The starting design is a helical minibinder of 66 residues, set against a patch of strands and loops on a cupin type-2 domain-containing protein from Thermoprotei.

Target sequence: MVKYFRIREVSLEKRENYLRKIFLETTINNFPIAFLKVIIPKGVTAKKHYHEKHAEVFVFLNGLGVVIVESNGKKEKFIVKKGDFMLINPKEKHTVRAVSKDLELLVIKIPYIPKDKTIVCS

Starting binder sequence: KSVVEQLLDLLKADPDFKANKDRDQVYEEFKALLEEAERNGKTEDELYEVFDAKFTEFMREVIRQQ

Folding the sequences together gives this model.
């Protein structure tokens, strides 16, 4: 059965210092996938973290942000805005920061594994 | 606080700005640009766009140097 969503109409819940909603949790051929709407308020940084097993896709919908990805001794910074796409691989440490405006993005967790998040204290 | 002052406060709190060795000069460039835009009658939304464009240029330079 087809799933249809207008992401603009998805309501959000506060989690830590940002807003999110898992608006679709599904299984395709026994493979779990979750789709989230996320808003990071202006000037806020989602804490550095990584995932042991799942990848995340970010599709940026509005605002200006900075993403920092650290892996295998390398640190890369990306300016992100509407229309940009990122795939974050398992074990890649990352932070996401909103600059002057709220940063809105679609997040896809592949596979979706509840609690697969490790906060990195620096 | 004015929109310009709010934007300059956001800049001062930014981790990449704070870590930049040329931050005093960068701050004055942002301030001059935003104050000129304000004197030219730019709206709040236009001031945010001016800020975002300048911040993007700043970050491109940060990235290029690393």
């Amino acid at each position: 059965m087809v799933k249809y969503f207008r992401i603009r109409e998805v309501s959000l819940e506060k989690r830590e210092n940002y807003l999110r909603k898992i608006f679709l949790e599904t299984t395709i051929n026994n493979f779990p996938i979750a789709f989230l709407k996320v808003i990071i308020p202006k000037g806020v940084t989602a804490k550095k973290h990584y995932h042991e097993k799942h990848a995340e896709v970010f599709v940026f919908l509005n605002g200006l942000g900075v993403v920092i990805v650290e892996s295998n001794g390398k640190k890369e910074k990306f300016i992100v805005k509407k229309g940009d796409f990122m795939l974050i691989n398992p074990k890649e440490k990352h932070t996401v920061r909103a600059v002057s405006k709220d940063l809105e993005l679609l997040v896809i967790k592949i596979p979706y594994i509840p609690k697969d998040k490790t906060i990195v204290c620096s | 606080k004015s929109v310009v002052e709010q934007l300059l406060d956001l800049l001062k709190a930014d981790p990449d700005f704070k870590a930049n060795k040329d931050r005093d000069q960068v701050y004055e460039e942002f301030k001059a640009l935003l104050e000129e835009a304000e004197r030219n009658g730019k709206t709040e939304d236009e001031l945010y766009e001016v800020f975002d464009a300048k911040f993007t240029e700043f970050m491109r330079e940060v990235i290029r140097q690393q």

The binder's fourth helix makes most of the contacts: Y48, F51 and D52 meet a target loop carrying S100 and K101, while F55, T56, M59 and I63 cover a nonpolar patch formed by target V66, I79 and V99. Binder L10 also rests against target S100, and around the start of the second helix, D14, P15 and D16 engage target R97, with D16 reaching K77 too. Nothing here is measured in a lab: the structures are computed, and each effect is judged from the predicted quality of the interface. Every candidate is made from, and compared with, the best design so far.

Binder Y48 hydrogen-bonds to target K42 and lies against S100 and K101, M59 covers target V66 and I79, and Q66 touches target K77. Would you regret ordering Y48H, M59Q and Q66D together? Probably, since predicted binding gets far worse. The candidate has no reliable placement on the target. Histidine lacks tyrosine's reach and glutamine brings a polar group to a greasy patch, but no edit can be blamed individually.

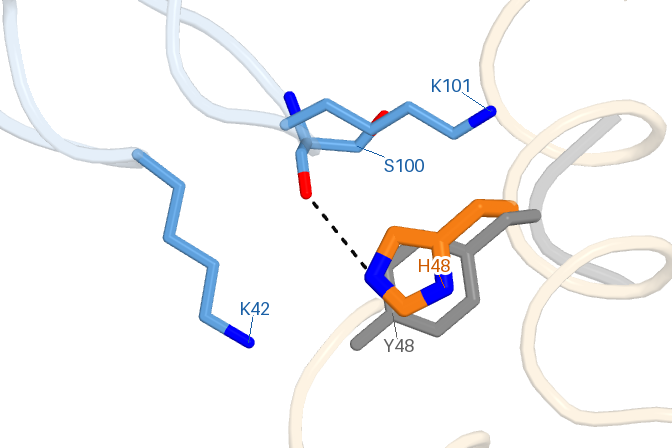
Y48H beside target K42, S100 and K101, with the old side chain in gray, the new one in orange and target residues in blue. Throughout, dashed lines are the polar contacts of just the one model drawn; some don't hold up in repeat predictions, and the text doesn't count them.

Q6, in the binder's first helix, only grazes target K42. Is Q6L one to keep or toss? Toss it; modelled binding falls sharply. No dependable binding arrangement emerges. Leucine may suit this spot beside a lysine less well than a polar side chain, though so faint a contact hardly explains the loss.

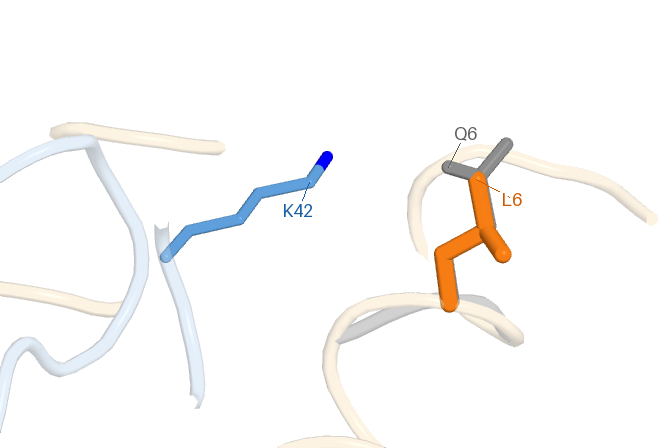
Q6L overlaid on the earlier pose, near target K42.

Along the fourth helix, E49 brushes target K101, F51 rests against target S100, and R60 sits near the like charge of target K81. Suppose E49K, F51L and R60H are introduced: what happens to binding? It is expected to weaken greatly, and the binder's position becomes uncertain. Any relief from removing the arginine may be outweighed by a new positive charge near K101 or by the loss of the ring at 51.

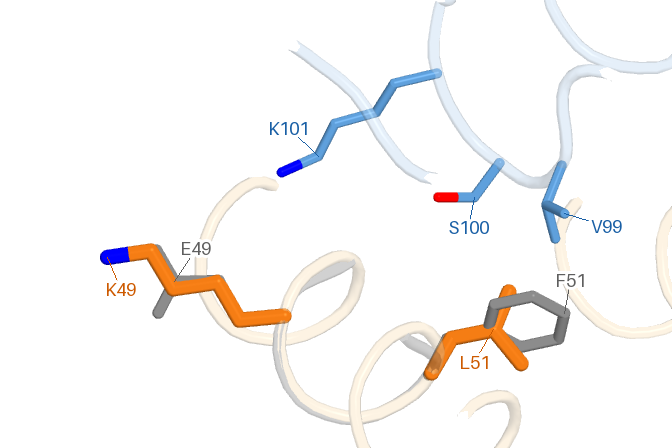
F51L and E49K overlaid on the earlier pose, with target V99, S100 and K101.

P15, at the start of the second helix, nestles against target R97. Is P15W an order you would regret? Very likely, as computed binding drops steeply. The candidate finds no convincing fit. Proline is compact and well suited to starting a helix, so tryptophan may both crowd R97 and unsettle the neighboring binder aspartates.

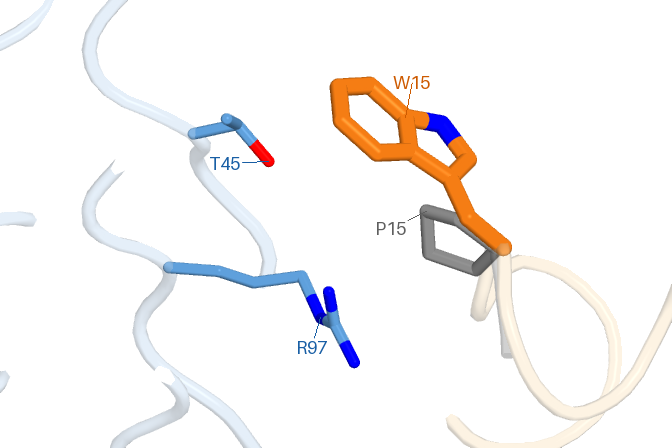
P15W overlaid on the earlier pose, beside target T45 and R97.

N20 lies in a binder loop and makes no lasting contact with the target. Keep or toss N20F? Keep; predicted binding improves, and this candidate becomes the best design so far. The phenylalanine makes no lasting contact either. It might steady the binder's own fold, but the interface offers no direct explanation.

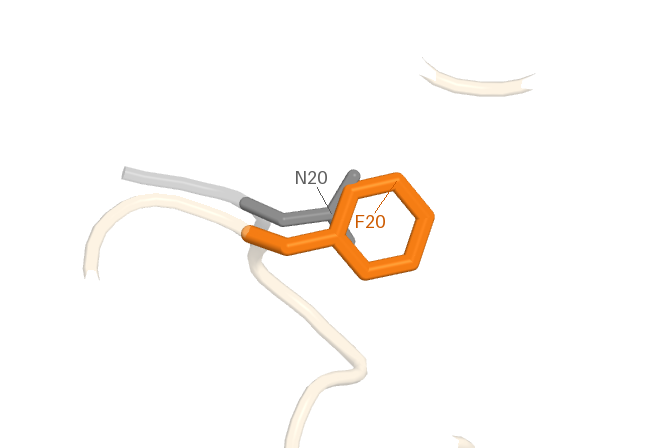
N20F, with no target residue close enough to be drawn.

With F20 in place, E49 in the fourth helix has no consistent target partner. What would E49A do to binding? It would probably weaken it a great deal. The alanine has no partner either, but the modelled binder shifts on the target. Both candidates that remove this glutamate fare badly, which hints that its negative charge helps near target K101 even without a steady contact.

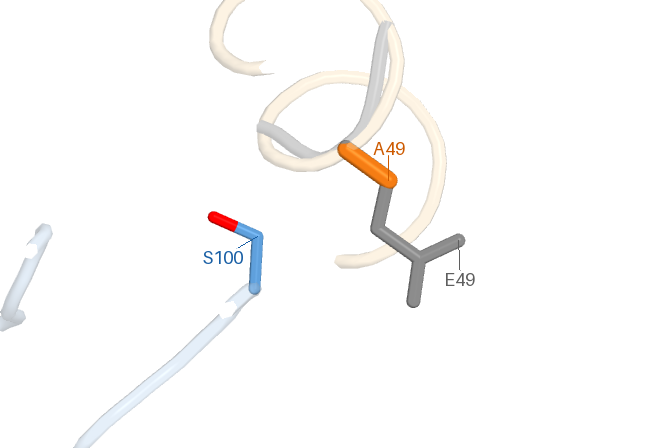
E49A near target S100, with the old binder overlaid on the new pose.

F51 sets its ring against target S100. Would ordering F51K be cause for regret? Probably; binding is predicted to be much poorer, with no trustworthy pose. In this setting, a flexible, charged lysine apparently cannot replace the support that the ring provides.

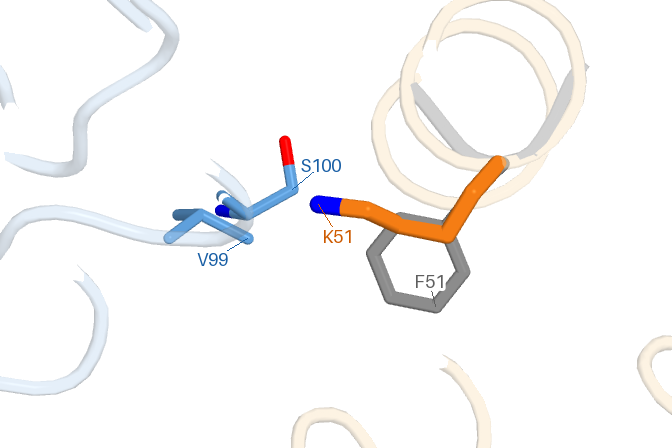
F51K overlaid on the earlier pose, next to target V99 and S100.

The next candidate combines K21P, at a loop position with no regular target contact, F51K, at the ring touching target S100, and T56I, at a threonine touching target I79. Keep or toss the set? Keep; computed binding improves, and all three edits are carried forward. K51 now hydrogen-bonds to target S100, I56 touches target L64 as well as I79, and P21 remains out of contact. Since F51K fares so badly alone, its companions seem to make the difference. Isoleucine may fill out the nonpolar patch and proline may stiffen the loop, but their shares cannot be separated.

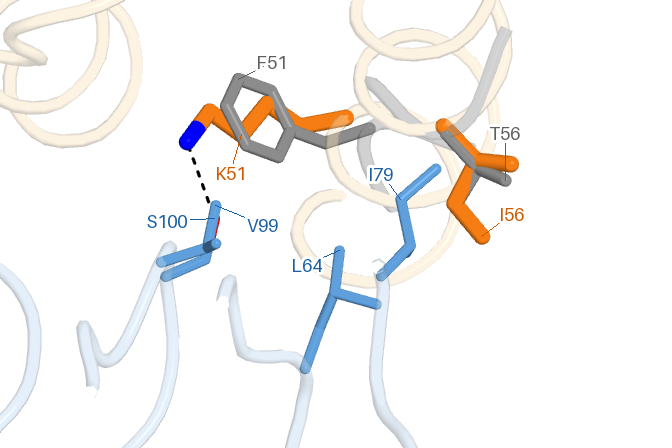
T56I and F51K among target L64, I79, V99 and S100.

L7 in the first helix skims target S100, Y48 holds its hydrogen bond to target K42 while touching S100 and K101, and I63 lies against target K77 and I79. Suppose L7I, Y48M and I63A are made together: how does binding respond? The prediction is a severe loss, and the binder no longer settles in a clear position. Methionine has no hydroxyl to offer K42 and alanine covers little of I79, so the interface may loosen at both ends of the fourth helix.

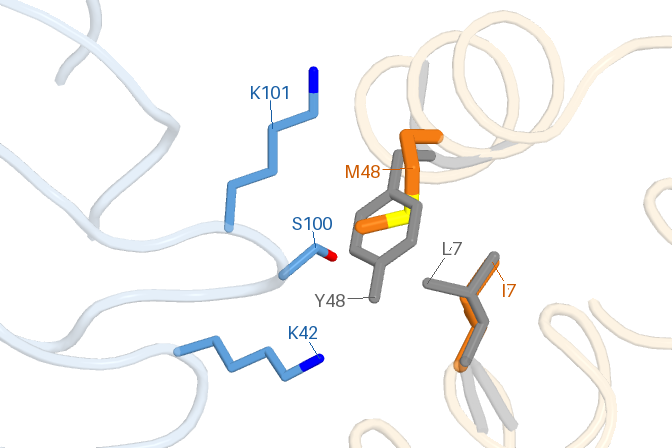
Y48M and L7I overlaid on the earlier pose, with target K42, S100 and K101.

Binder L10 touches target S100, D52 sits against target L64 and hydrogen-bonds to S100, and I63 covers target K77 and I79. Would you regret an order for L10Y, D52H and I63Q? Most likely, because modelled binding is far weaker. Y10 spreads over target K42, G43 and S100, H52 touches L64 and K101 without bonding to S100, and Q63 trades its nonpolar contacts for a hydrogen bond to the K77 backbone. Binder Y48 also loses its bond to K42, and I56 leaves I79. The new contacts seem a poor exchange for those they displace.

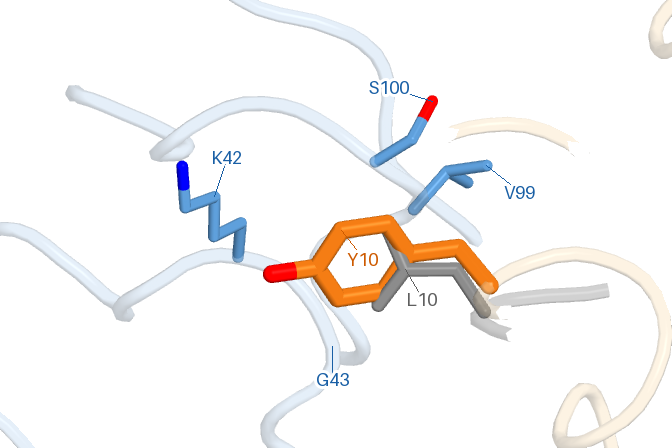
L10Y beside target K42, G43, V99 and S100.

D52, in the fourth helix, touches target L64 and hydrogen-bonds to target S100. Keep or toss D52F? Toss; expected binding deteriorates badly, and no credible pose remains. Although L64 could welcome a nonpolar neighbor, phenylalanine is much bulkier and cannot make the bond to the serine. The site appears to favor a small, polar acceptor.

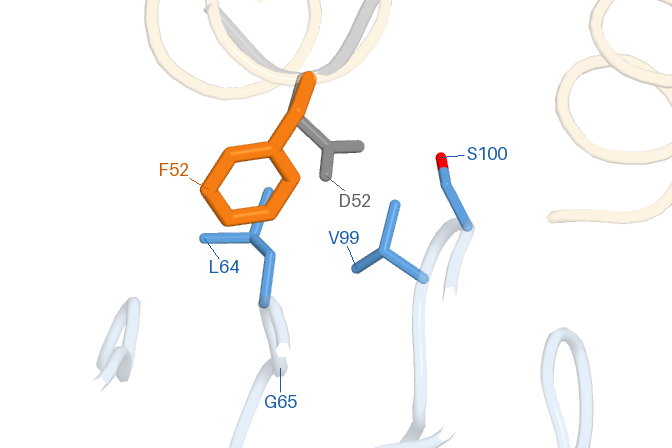
D52F overlaid on the earlier pose, among target L64, G65, V99 and S100.

F55, midway along the same helix, presses against target V99. If F55L is introduced, what becomes of binding? It is predicted to weaken drastically, leaving the binder's placement in doubt. Leucine is also nonpolar, so the size and flat shape of the ring probably matter in covering this patch.

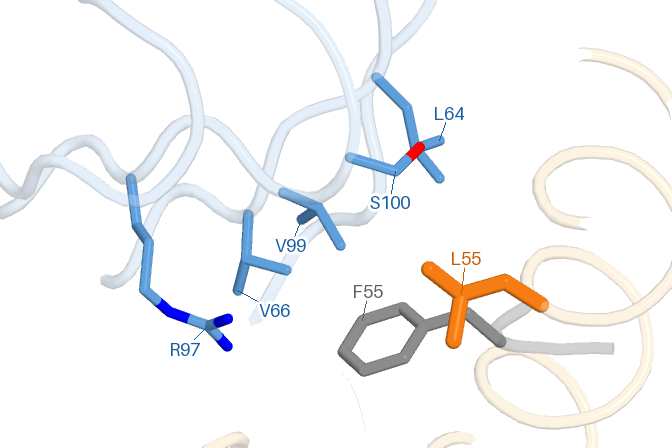
F55L with target L64, V66, R97, V99 and S100.

D16, in the second helix, forms salt bridges with target K77 and R97. Is D16S something you would regret ordering? Probably, for computed binding is far worse. The candidate has no well-defined seat on the target. Serine is polar but uncharged, which suggests that these positive side chains need a negative partner between them.

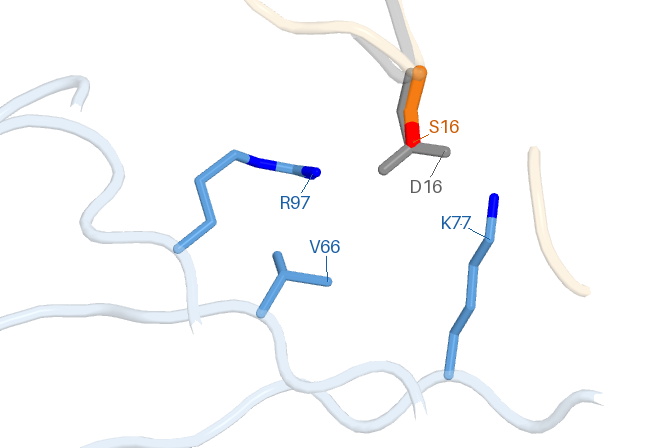
D16S overlaid on the earlier pose, near target V66, K77 and R97.

In the fourth helix, D52 meets target L64 and S100, F55 meets target V99, and I63 meets target K77 and I79. Should D52E, F55I and I63P be kept or tossed? Toss them; predicted binding plunges, and the pose cannot be trusted. Glutamate may overshoot S100, isoleucine lacks the ring, and proline tends to break a helix. Any of these could be responsible.

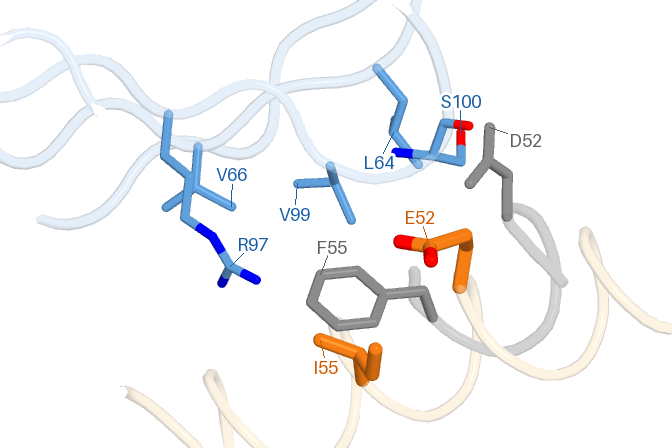
D52E and F55I among target L64, V66, R97, V99 and S100.

D52 bonds to target S100 beside L64, M59 lies over target V66 and I79, and V62, near the end of that helix, just reaches target K77. Suppose the binder receives D52N, M59H and V62L: what follows for binding? A large decline is expected, with no firm placement. Asparagine keeps aspartate's shape but drops its charge near target K101, while histidine is stiffer and more polar than methionine. Either may hurt, though neither is tested alone.

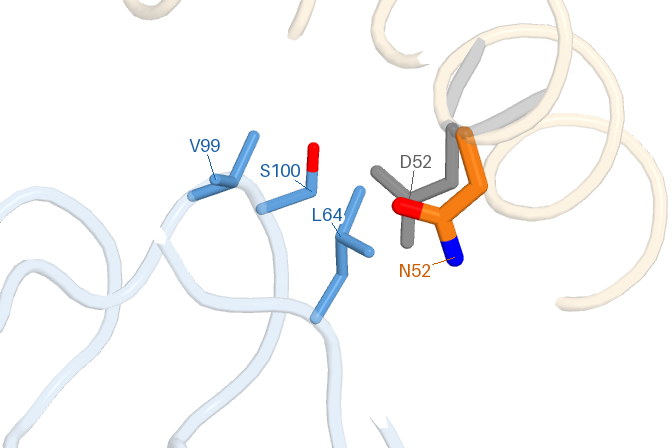
D52N overlaid on the earlier pose, with target L64, V99 and S100.

L7 lightly touches target S100, D14 reaches from a loop to form a salt bridge with target R97, and I63 rests on target K77 and I79. Would L7Y, D14E and I63M make an order to regret? Probably, as modelled binding is much worse. Y7 has no stable contact, while E14 keeps the bridge and M63 keeps both partners. Elsewhere, binder D16 loses its bridge to R97, Y48 loses its bond to target K42, and K51 touches S100 without bonding to it. Even edits that preserve their own contacts may come at the expense of others.

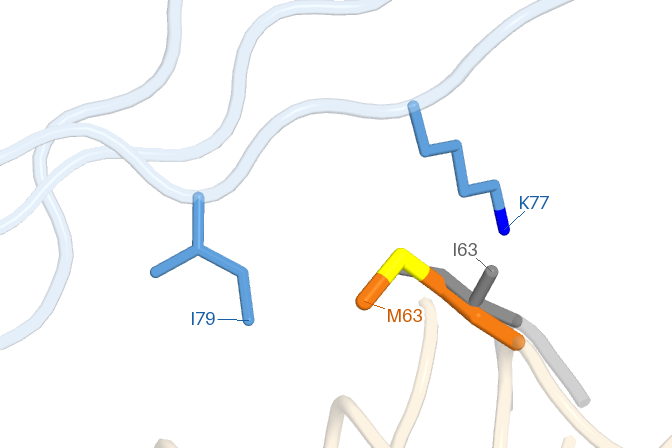
I63M against target K77 and I79.

P15 opens the second helix, tucked against target R97. Keep or toss P15Y? Toss; binding is computed to suffer heavily. The tyrosine holds no steady contact with the target, and binder Y48 loses its hydrogen bond to target K42. As with tryptophan, a large aromatic seems a poor substitute for the compact proline.

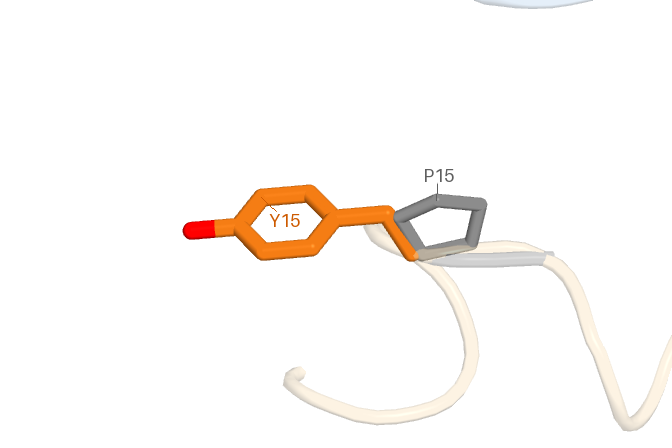
P15Y with the old binder overlaid on the new pose and no target residue near enough to be drawn.

K18, also in the second helix, has no persistent contact with the target. Suppose K18Q is introduced: what happens to binding? It is predicted to improve, making this the best design so far. Q18 stays out of contact, but binder D45 gains a salt bridge with target K101, and K51 moves its hydrogen bond from target S100 to the backbone of V99. Shedding a positive charge may suit this lysine-rich site, though any such effect is indirect.

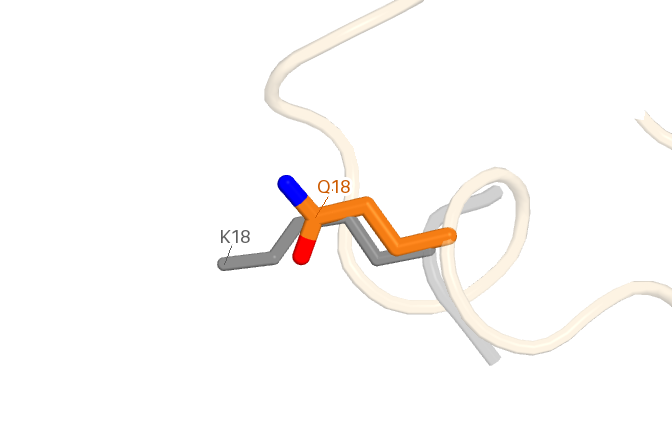
K18Q, with no target residue within drawing range.

K1, at the binder's flexible beginning, makes no sustained target contact. Would you regret ordering K1M? Probably; predicted binding gets worse. M1 has no target partner either, yet binder D45 loses its bridge to target K101, K51 returns from the V99 backbone to S100, and Q66 touches target K77. The contacts do not explain how the edit causes these changes, but removing a positive charge is evidently not always helpful.

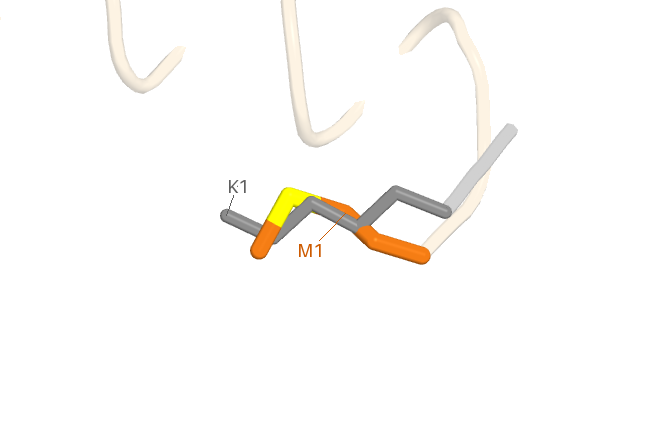
K1M, with no target residue close enough to appear.

The best design overall carries N20F, K21P, F51K, T56I and K18Q. Its modelled interface is confident, and its predicted binding is far better than that of the start.

Final binder sequence: KSVVEQLLDLLKADPDFQAFPDRDQVYEEFKALLEEAERNGKTEDELYEVKDAKFIEFMREVIRQQ

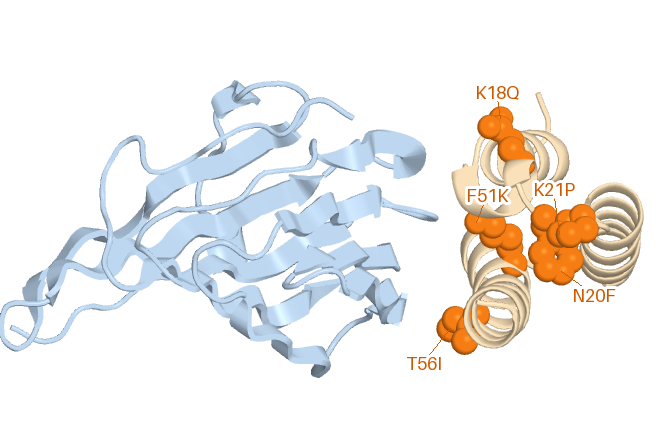
The whole final complex, with the target in pale blue, the binder in pale orange and the side chains that differ from the start as orange spheres.

Against this target, the predictions favor a nonpolar center with well-placed polar contacts around it. The binder's F55, I56, M59 and I63 cover target L64, V66, I79 and V99, with the clearest evidence for an aromatic ring at 55. Aspartates at binder positions 14 and 16, flanking a compact P15, meet target R97 and K77. At the other end, binder L10 and Y48 engage target K42, D45 pairs with K101, and the short, acidic D52 bonds to S100. Binder K51 bonds to the V99 backbone, but is favored only in designs that also carry P21 and I56.

The predictions argue against bulky aromatics at binder positions 15 and 52, leucine at 6 or 55, and removal of the negative charge at 16 or 49. Replacing Y48, M59 or I63 also looks risky, although those edits appear only in combinations. Positions 18 and 20 show that predicted binding can improve through residues with no steady target contact, so the binder's outer positions deserve attention too.